Our target is the bacterial protein aq_1857: MQEQAQQFIFKVTDKAVEEIKKVAQENNIENPILRIRVVPGGCSGFQYAMGFDDTVEEGDHVFEYDGVKVVIDPFSMPYVNGAELDYVVDFMGGGFTIRNPNATGSCGCGSSFSCG

We start from this minibinder: RKFDREVARRLLDFFREFQEEFPQSFLSGNGDAKDIAEEFIDYLREELGEEDFEEIMEEFREEFRDGDDDRDYFYFFRYFYDRFYRYIRR

A model of the two together, with the target as the first chain:
């Protein structure tokens, strides 16, 4: 490995993939691209914003799982490197969460999902 | 105000350097993030010129509260990246 390109890792569970497909179908999106961004907010100083997008931009990091593309912009990528997107159901219903080893204490309550 | 090609290239190089240092310091909470951010902010001022830099700072201050902790620098760089990205998307 001569050019040590930084290897970025972002994982998506089967549950999350299934839920992304479900929401995409409900919104008539055939080739879902889920964009994830780190934005200001949350208990640790940043939170996650998620939404469907119709494009991949130059420099974006693309992670594909079973026909679903998850896209992370270059600014966001270092903050979520090695993180995992899951879909969790609890007493109050279901929600996407990100488990992030780079942040002490997961702050899942800051996650939001939108369809444009 | 549009950036010319050479300014955009230098800002891209700056962004790559910044992304090697600030996220790690910010995530660890070790306190170095402020010093790292201030060095890159000085670089931005030099590259953009005082007029363009102050315009960006005015816009940023209208949207965010005053502060000097690491979270304020994260807000600034998220804002700056989005603004810079706007110039190169179209």
């Amino acid at each position: 490995m001569q050019e040590q390109a930084q290897q970025f890792i972002f994982k998506v569970t089967d549950k999350a993939v299934e839920e992304i497909k479900k929401v995409a179908q409900e919104n008539n999106i055939e080739n879902p691209i889920l964009r994830i961004r780190v934005v200001p907010g949350g208990c640790s100083g940043f939170q996650y914003a998620m939404g469907f997008d119709d494009t991949v931009e130059e420099g974006d990091h693309v992670f594909e799982y079973d026909g679903v593309k998850v896209v992370i912009d270059p600014f966001s990528m270092p903050y979520v490197n090695g993180a995992e997107l899951d879909y969790v159901v609890d007493f109050m219903g279901g929600g996407f969460t990100i488990r992030n080893p780079n942040a002490t204490g997961s702050c899942g309550c800051g996650s939001s999902f939108s369809c444009g | 105000r549009k950036f010319d090609r050479e300014v955009a290239r230098r800002l891209l190089d700056f962004f790559r350097e910044f992304q090697e240092e600030f996220p790690q310091s910010f995530l660890s909470g070790n306190g170095d993030a402020k010093d790292i951010a201030e060095e890159f902010i000085d670089y931005l001022r030099e590259e953009l010129g005082e007029e363009d830099f102050e315009e960006i700072m005015e816009e940023f201050r209208e949207e965010f509260r005053d502060g000097d902790d690491d979270r304020d620098y994260f807000y600034f760089f998220r804002y700056f990246y989005d603004r810079f990205y706007r110039y190169i998307r179209r």

Every structure and every change in binding we discuss is predicted, not measured.

The first candidate carries F15M, F22W, F77H and Y85F. Binder F15 and F77 rest on target F75, F22 grazes target Y79, and Y85 lies against target E57. Predicted binding is far worse than for the starting design. No reliable pose emerges, so we cannot single out a cause.

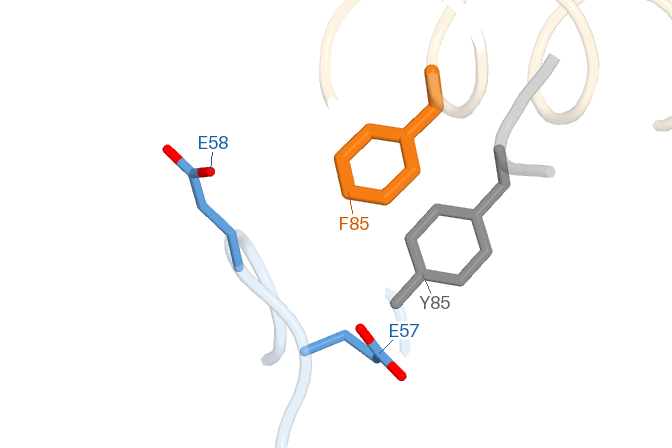
Y85F beside target E57 and E58, with the old side chain gray, the new one orange and target residues blue. The close-ups each come from a single predicted structure, whose polar contacts are dashed; a bond that most other predictions lack is treated as absent in the text.

Next come Q19N and P23A, in the first helix. Q19 lies on target F75 and hydrogen-bonds to the backbone there and at P74; P23 meets target P78 and Y79. Computed affinity is higher, and we keep both mutations. The new residues preserve those contacts, while binder R9 gains a salt bridge to target E58. A shorter amide and a helix relieved of proline may fit more comfortably.

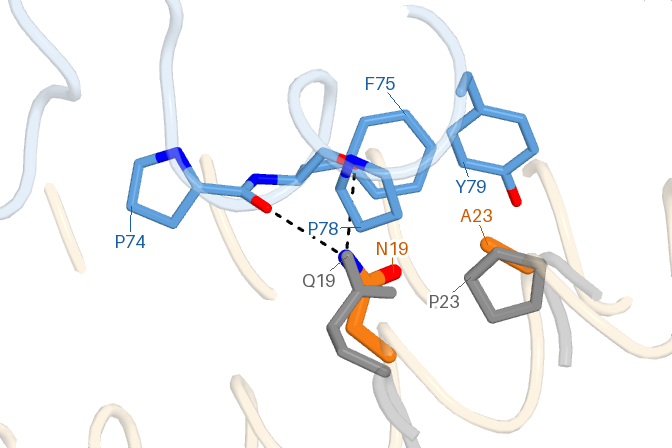
Q19N and P23A with target P74, F75, P78 and Y79.

Now take R9H, R16K, L27A and F74L. R9 makes that salt bridge, R16 touches target P74, and L27 covers target F46, Y79 and N102. F74, in the fourth helix, nestles among target V38, V39, P40, F46, F75 and Y79. The predicted effect is weaker binding. H9 and K16 hold no lasting contact, A27 retains only N102, and L74 loses V38, V39 and F46. The smaller side chains probably leave hydrophobic surface uncovered.

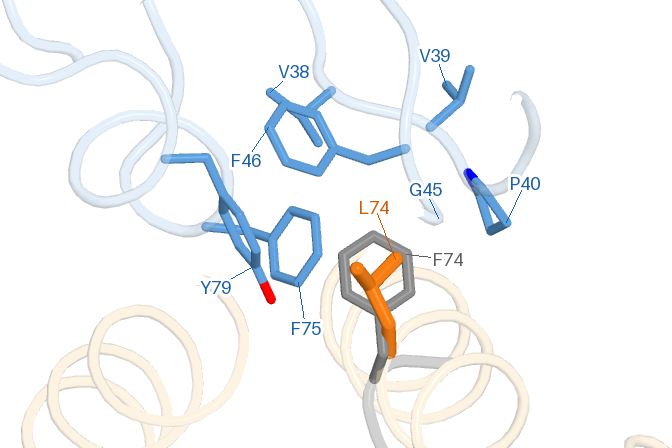
F74L with target V38, V39, P40, F46, F75 and Y79.

A23F and F74Y alter the alanine against target P78 and Y79 and the phenylalanine in that hydrophobic pocket. With these applied, binding is expected to be much reduced. There is no dependable pose; crowding at 23 or a poorly accommodated hydroxyl at 74 could be responsible.

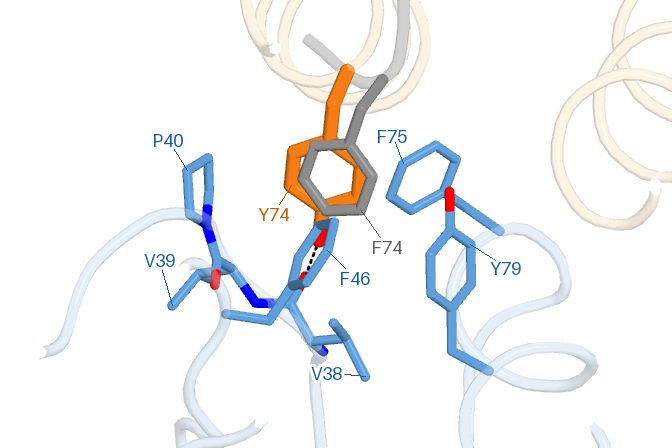
F74Y with target V38, V39, P40, F46, F75 and Y79.

Here we have R16H and N19F, replacing the arginine on target P74 and the asparagine that bonds to the neighboring target backbone. In prediction, this candidate matches the best design so far, which we retain. H16 only brushes P74, while F19 lies on P74 and F75 without the hydrogen bonds. Ring packing may compensate for their loss.

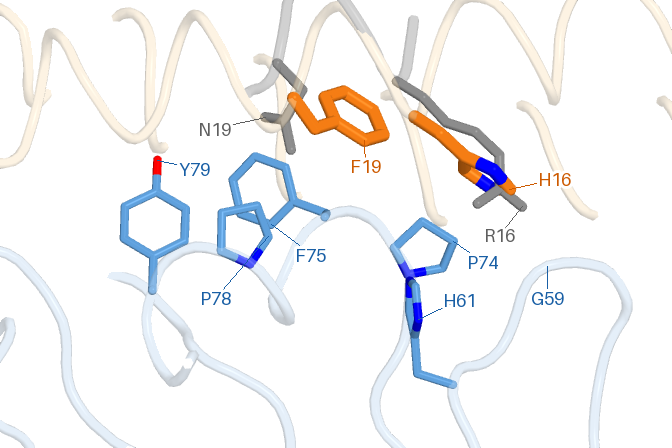
N19F and R16H near target P74, F75, P78 and Y79.

Consider A23K and F74V, again at the alanine facing target P78 and Y79 and the ring in the pocket. In silico, affinity declines sharply. We have no trustworthy pose, but valine may underfill the pocket, and lysine may be awkward against nonpolar rings.

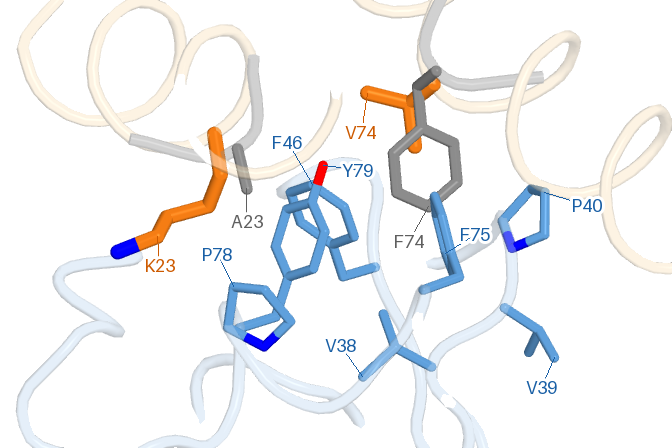
F74V and A23K near target V38, P40, F46, F75, P78 and Y79.

We turn to R16L and R78F. R16 touches target P74. R78 lies on target F75, forms a salt bridge with D73 and hydrogen-bonds to S76 and the V38 backbone, but sits near the target's positively charged R37. Modelled binding is better than that of the best design so far, and both mutations stay. L16 keeps P74, and F78 covers target V39, P40 and F75. Binder N19 trades its bond to the P74 backbone for one to target Y79. Nonpolar packing and relief of charge repulsion plausibly outweigh the lost polar bonds.

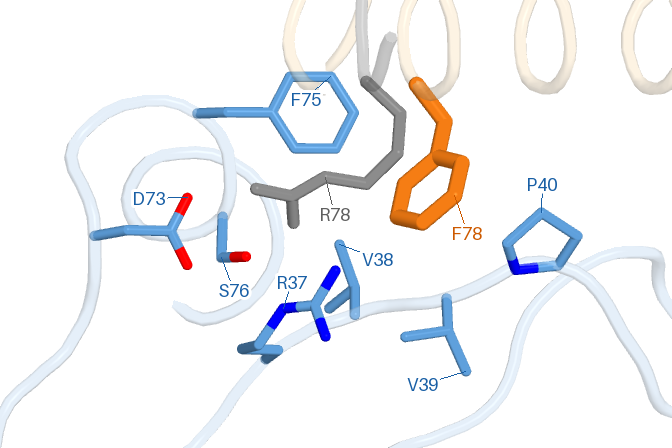
R78F with target R37, V38, V39, P40, D73, F75 and S76.

Next are A23I, R71L, F78M and Y85H. A23 faces target P78 and Y79, and R71 bonds to the target's C43 backbone beside S44 and G45. F78 covers the patch we just saw, and Y85 skims target E57. Predicted affinity is far lower. Without a credible pose we cannot apportion blame, though a bulkier residue at 23 is again a suspect.

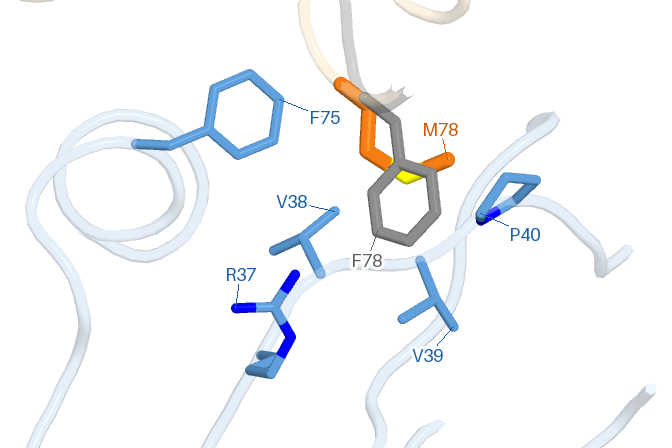
F78M with target R37, V38, V39, P40 and F75.

A23P restores the proline against target P78 and Y79. With it, L27Y replaces a leucine that touches target F46, Y79, N102 and A103 and bonds through its backbone to T104. The expected effect is much weaker binding. Both retain their packing, and Y27 hydrogen-bonds to target N100 and the Y79 backbone. However, the T104 bonds disappear, binder N19 loses target Y79, and binder E20 loses target P78. The first helix may be seated less well.

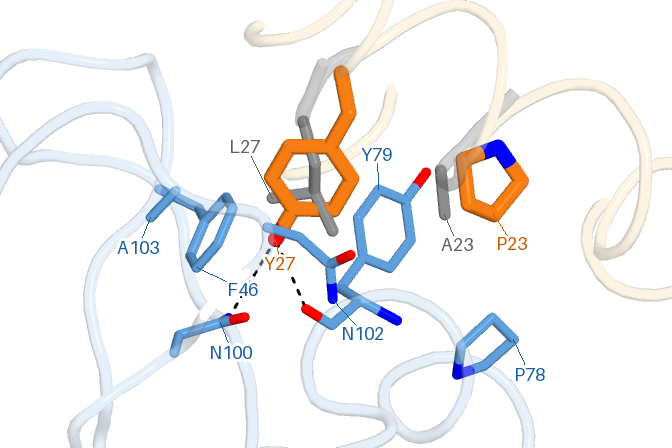
L27Y and A23P with target F46, P78, Y79, N100, N102 and A103.

Now consider A33V, E47H, Y79F and F80M. Of the original residues, only the binder's Y79 steadily touches the target, at P40. Modelled binding is maintained, and we do not adopt these mutations. None of the replacements makes a lasting contact, suggesting that this touch on P40 is dispensable.

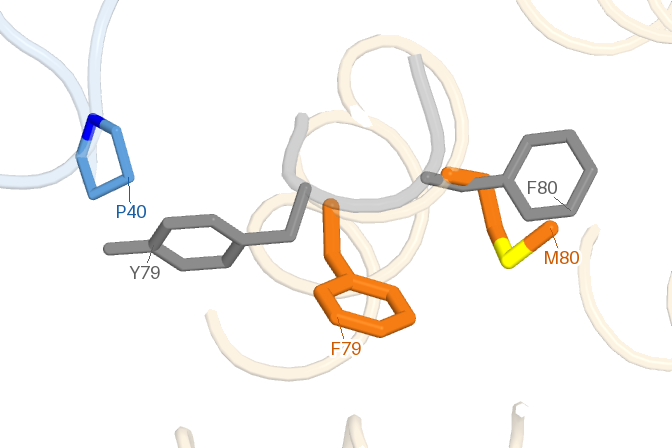
Binder Y79F and F80M with target P40.

Then come L48V, D68K, D72Q and F77M. F77 grazes target F75, and the others have no persistent target contact. This candidate is predicted to outperform the best design so far, so we carry all four forward. M77 still only grazes F75 and the rest stay clear, so the contacts do not explain the gain.

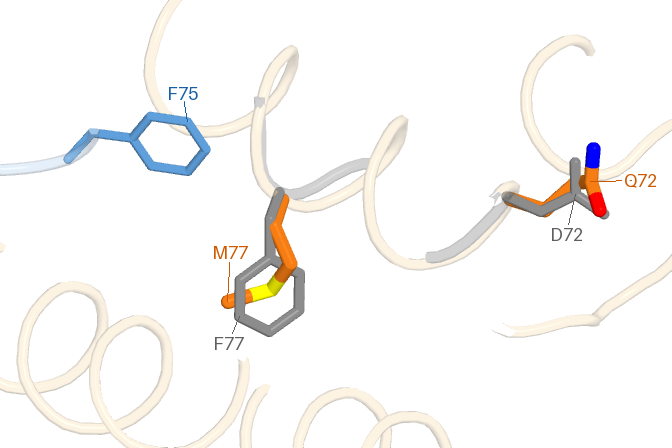
F77M and D72Q with target F75.

E20W and F74I change the glutamate on target P78 and the phenylalanine in the pocket. In silico, affinity falls steeply. W20 reaches target Q6 and F8 as well as P78, but I74 keeps only F46. Extra contact at the rim apparently cannot replace a filled pocket.

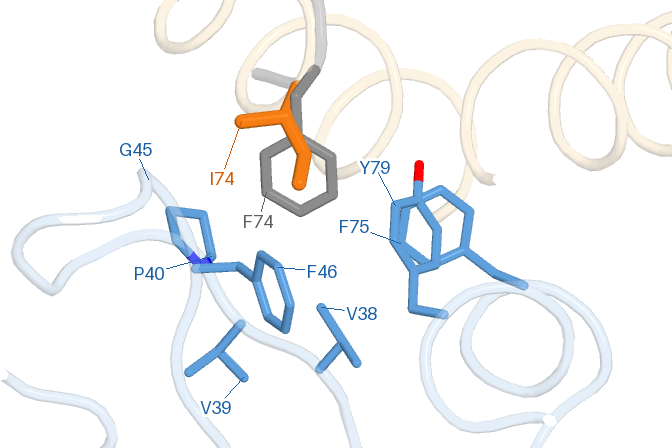
F74I with target V38, V39, P40, F46, F75 and Y79.

Now we try L16F and R71L. L16 sits on target P74, while R71 touches target G45 and bonds to the C43 backbone. Computed binding is worse than that of the best design so far. F16 keeps P74 and L71 keeps G45, but leucine's side chain cannot hydrogen-bond, which may account for the decline.

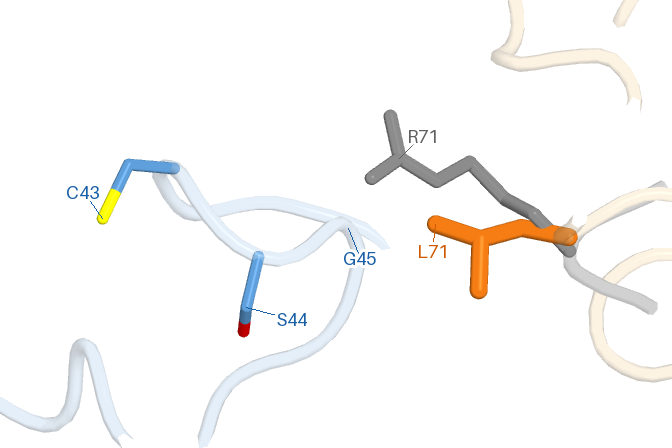
R71L with target C43, S44 and G45.

Take N19Y and Y75N. N19 bonds to target Y79 and the F75 backbone, and binder Y75 rests on target P40. Modelled affinity is much lower. Y19 bonds to the target's P74 backbone and packs against P74, F75 and P78, losing Y79, while N75 scarcely reaches P40. Since phenylalanine was tolerated at 19 earlier, bulk alone is an unlikely explanation; uncovering P40 may contribute.

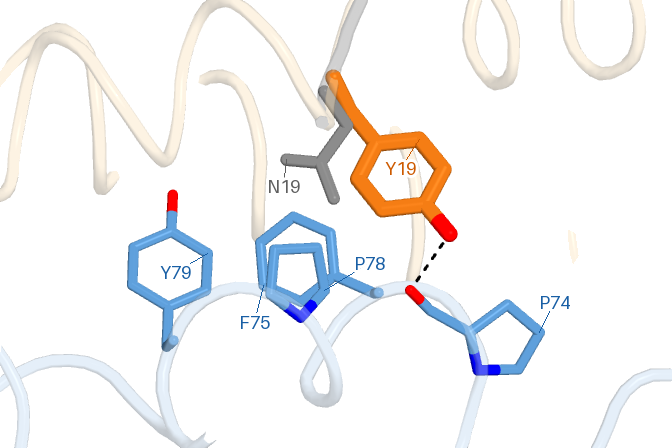
N19Y with target P74, F75, P78 and Y79.

F74Y returns, this time with Y81L, which replaces a ring lying on target P74 and F75. The predicted effect is that binding weakens. The pose shifts: Y74 leaves the pocket that F74 filled and merely brushes target S44, while L81 keeps only F75. Perhaps the pocket has no place for a hydroxyl.

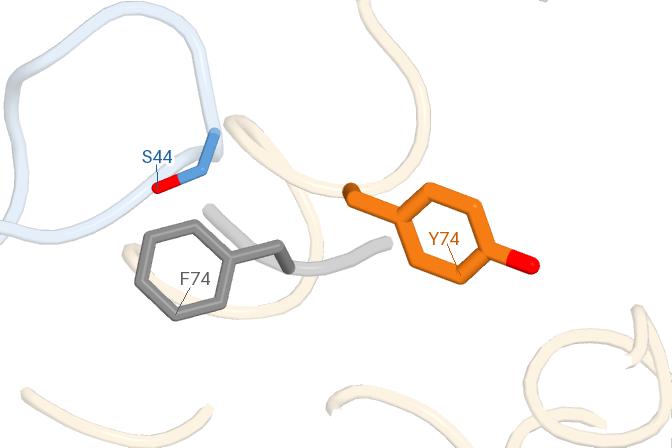
F74Y near target S44, with the old binder laid onto the new pose.

E20D and L27G shorten the residue on target P78 and the one covering target F46, Y79, N102 and A103. With these applied, binding is expected to be reduced. D20 only skims target Q6, F8 and P78, and G27 just brushes target T104. Lost packing is the probable cost, and glycine may also loosen the helix.

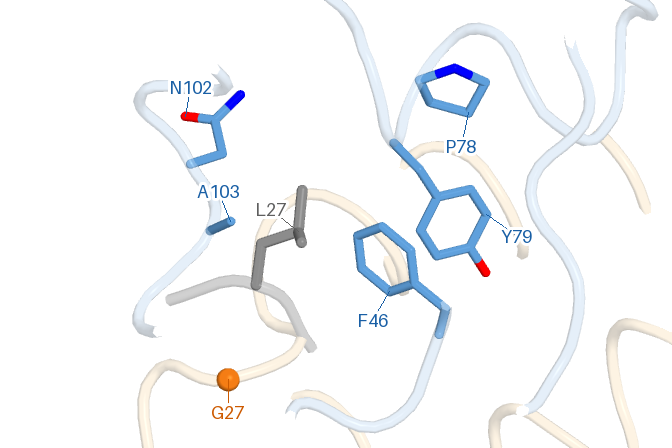
L27G with target F46, P78, Y79, N102 and A103.

Here N19Y is paired with L27Q, replacing the asparagine bonded to target F75 and Y79 and the leucine over target F46 and Y79. In prediction, this candidate badly underperforms the best design so far. No convincing pose results. Glutamine may be too polar for that aromatic surface, but either mutation could be responsible.

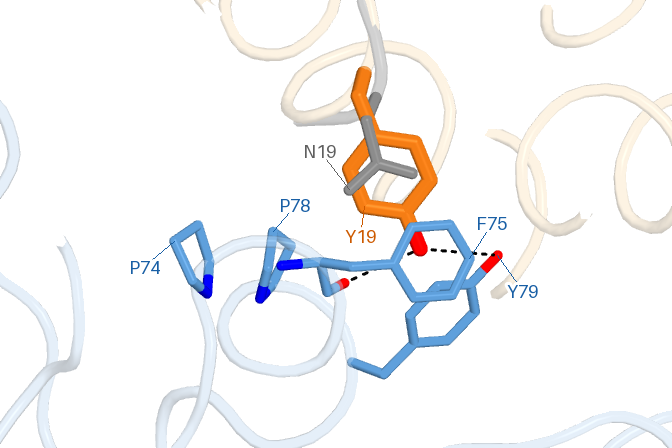
N19Y with target P74, F75, P78 and Y79.

The best design overall carries R16L, Q19N, P23A, L48V, D68K, D72Q, F77M and R78F. It has a confidently modelled interface and is predicted to bind far better than the starting design.

Its sequence is: RKFDREVARRLLDFFLEFNEEFAQSFLSGNGDAKDIAEEFIDYLREEVGEEDFEEIMEEFREEFRDGKDDRQYFYFMFYFYDRFYRYIRR

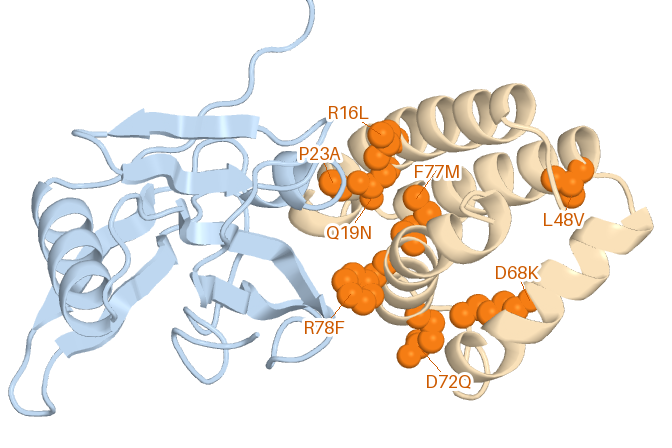
The final complex, with the target pale blue, the binder pale orange and side chains that differ from the start as orange spheres.

So what does this target want? The predictions favor a largely nonpolar face, built from the first and fourth helices, covering the target's V38 to P40, F46, P74, F75, P78 and Y79. On the binder, they favor phenylalanine at 74 in the pocket, phenylalanine at 78 beside it, leucines at 16 and 27, and a small alanine at 23. Binder F15, F26, Y75 and Y81 complete the packing, while N19 and R71 supply hydrogen bonds to the target backbone.

They disfavor aliphatic residues or tyrosine at 74, larger residues or proline at 23, tyrosine at 19, and tiny or polar residues at 27. A positive charge near target R37 also looks best avoided. Because every candidate changes several residues together, these preferences remain inferences, best supported where the pattern repeats, as at binder positions 23, 27 and 74.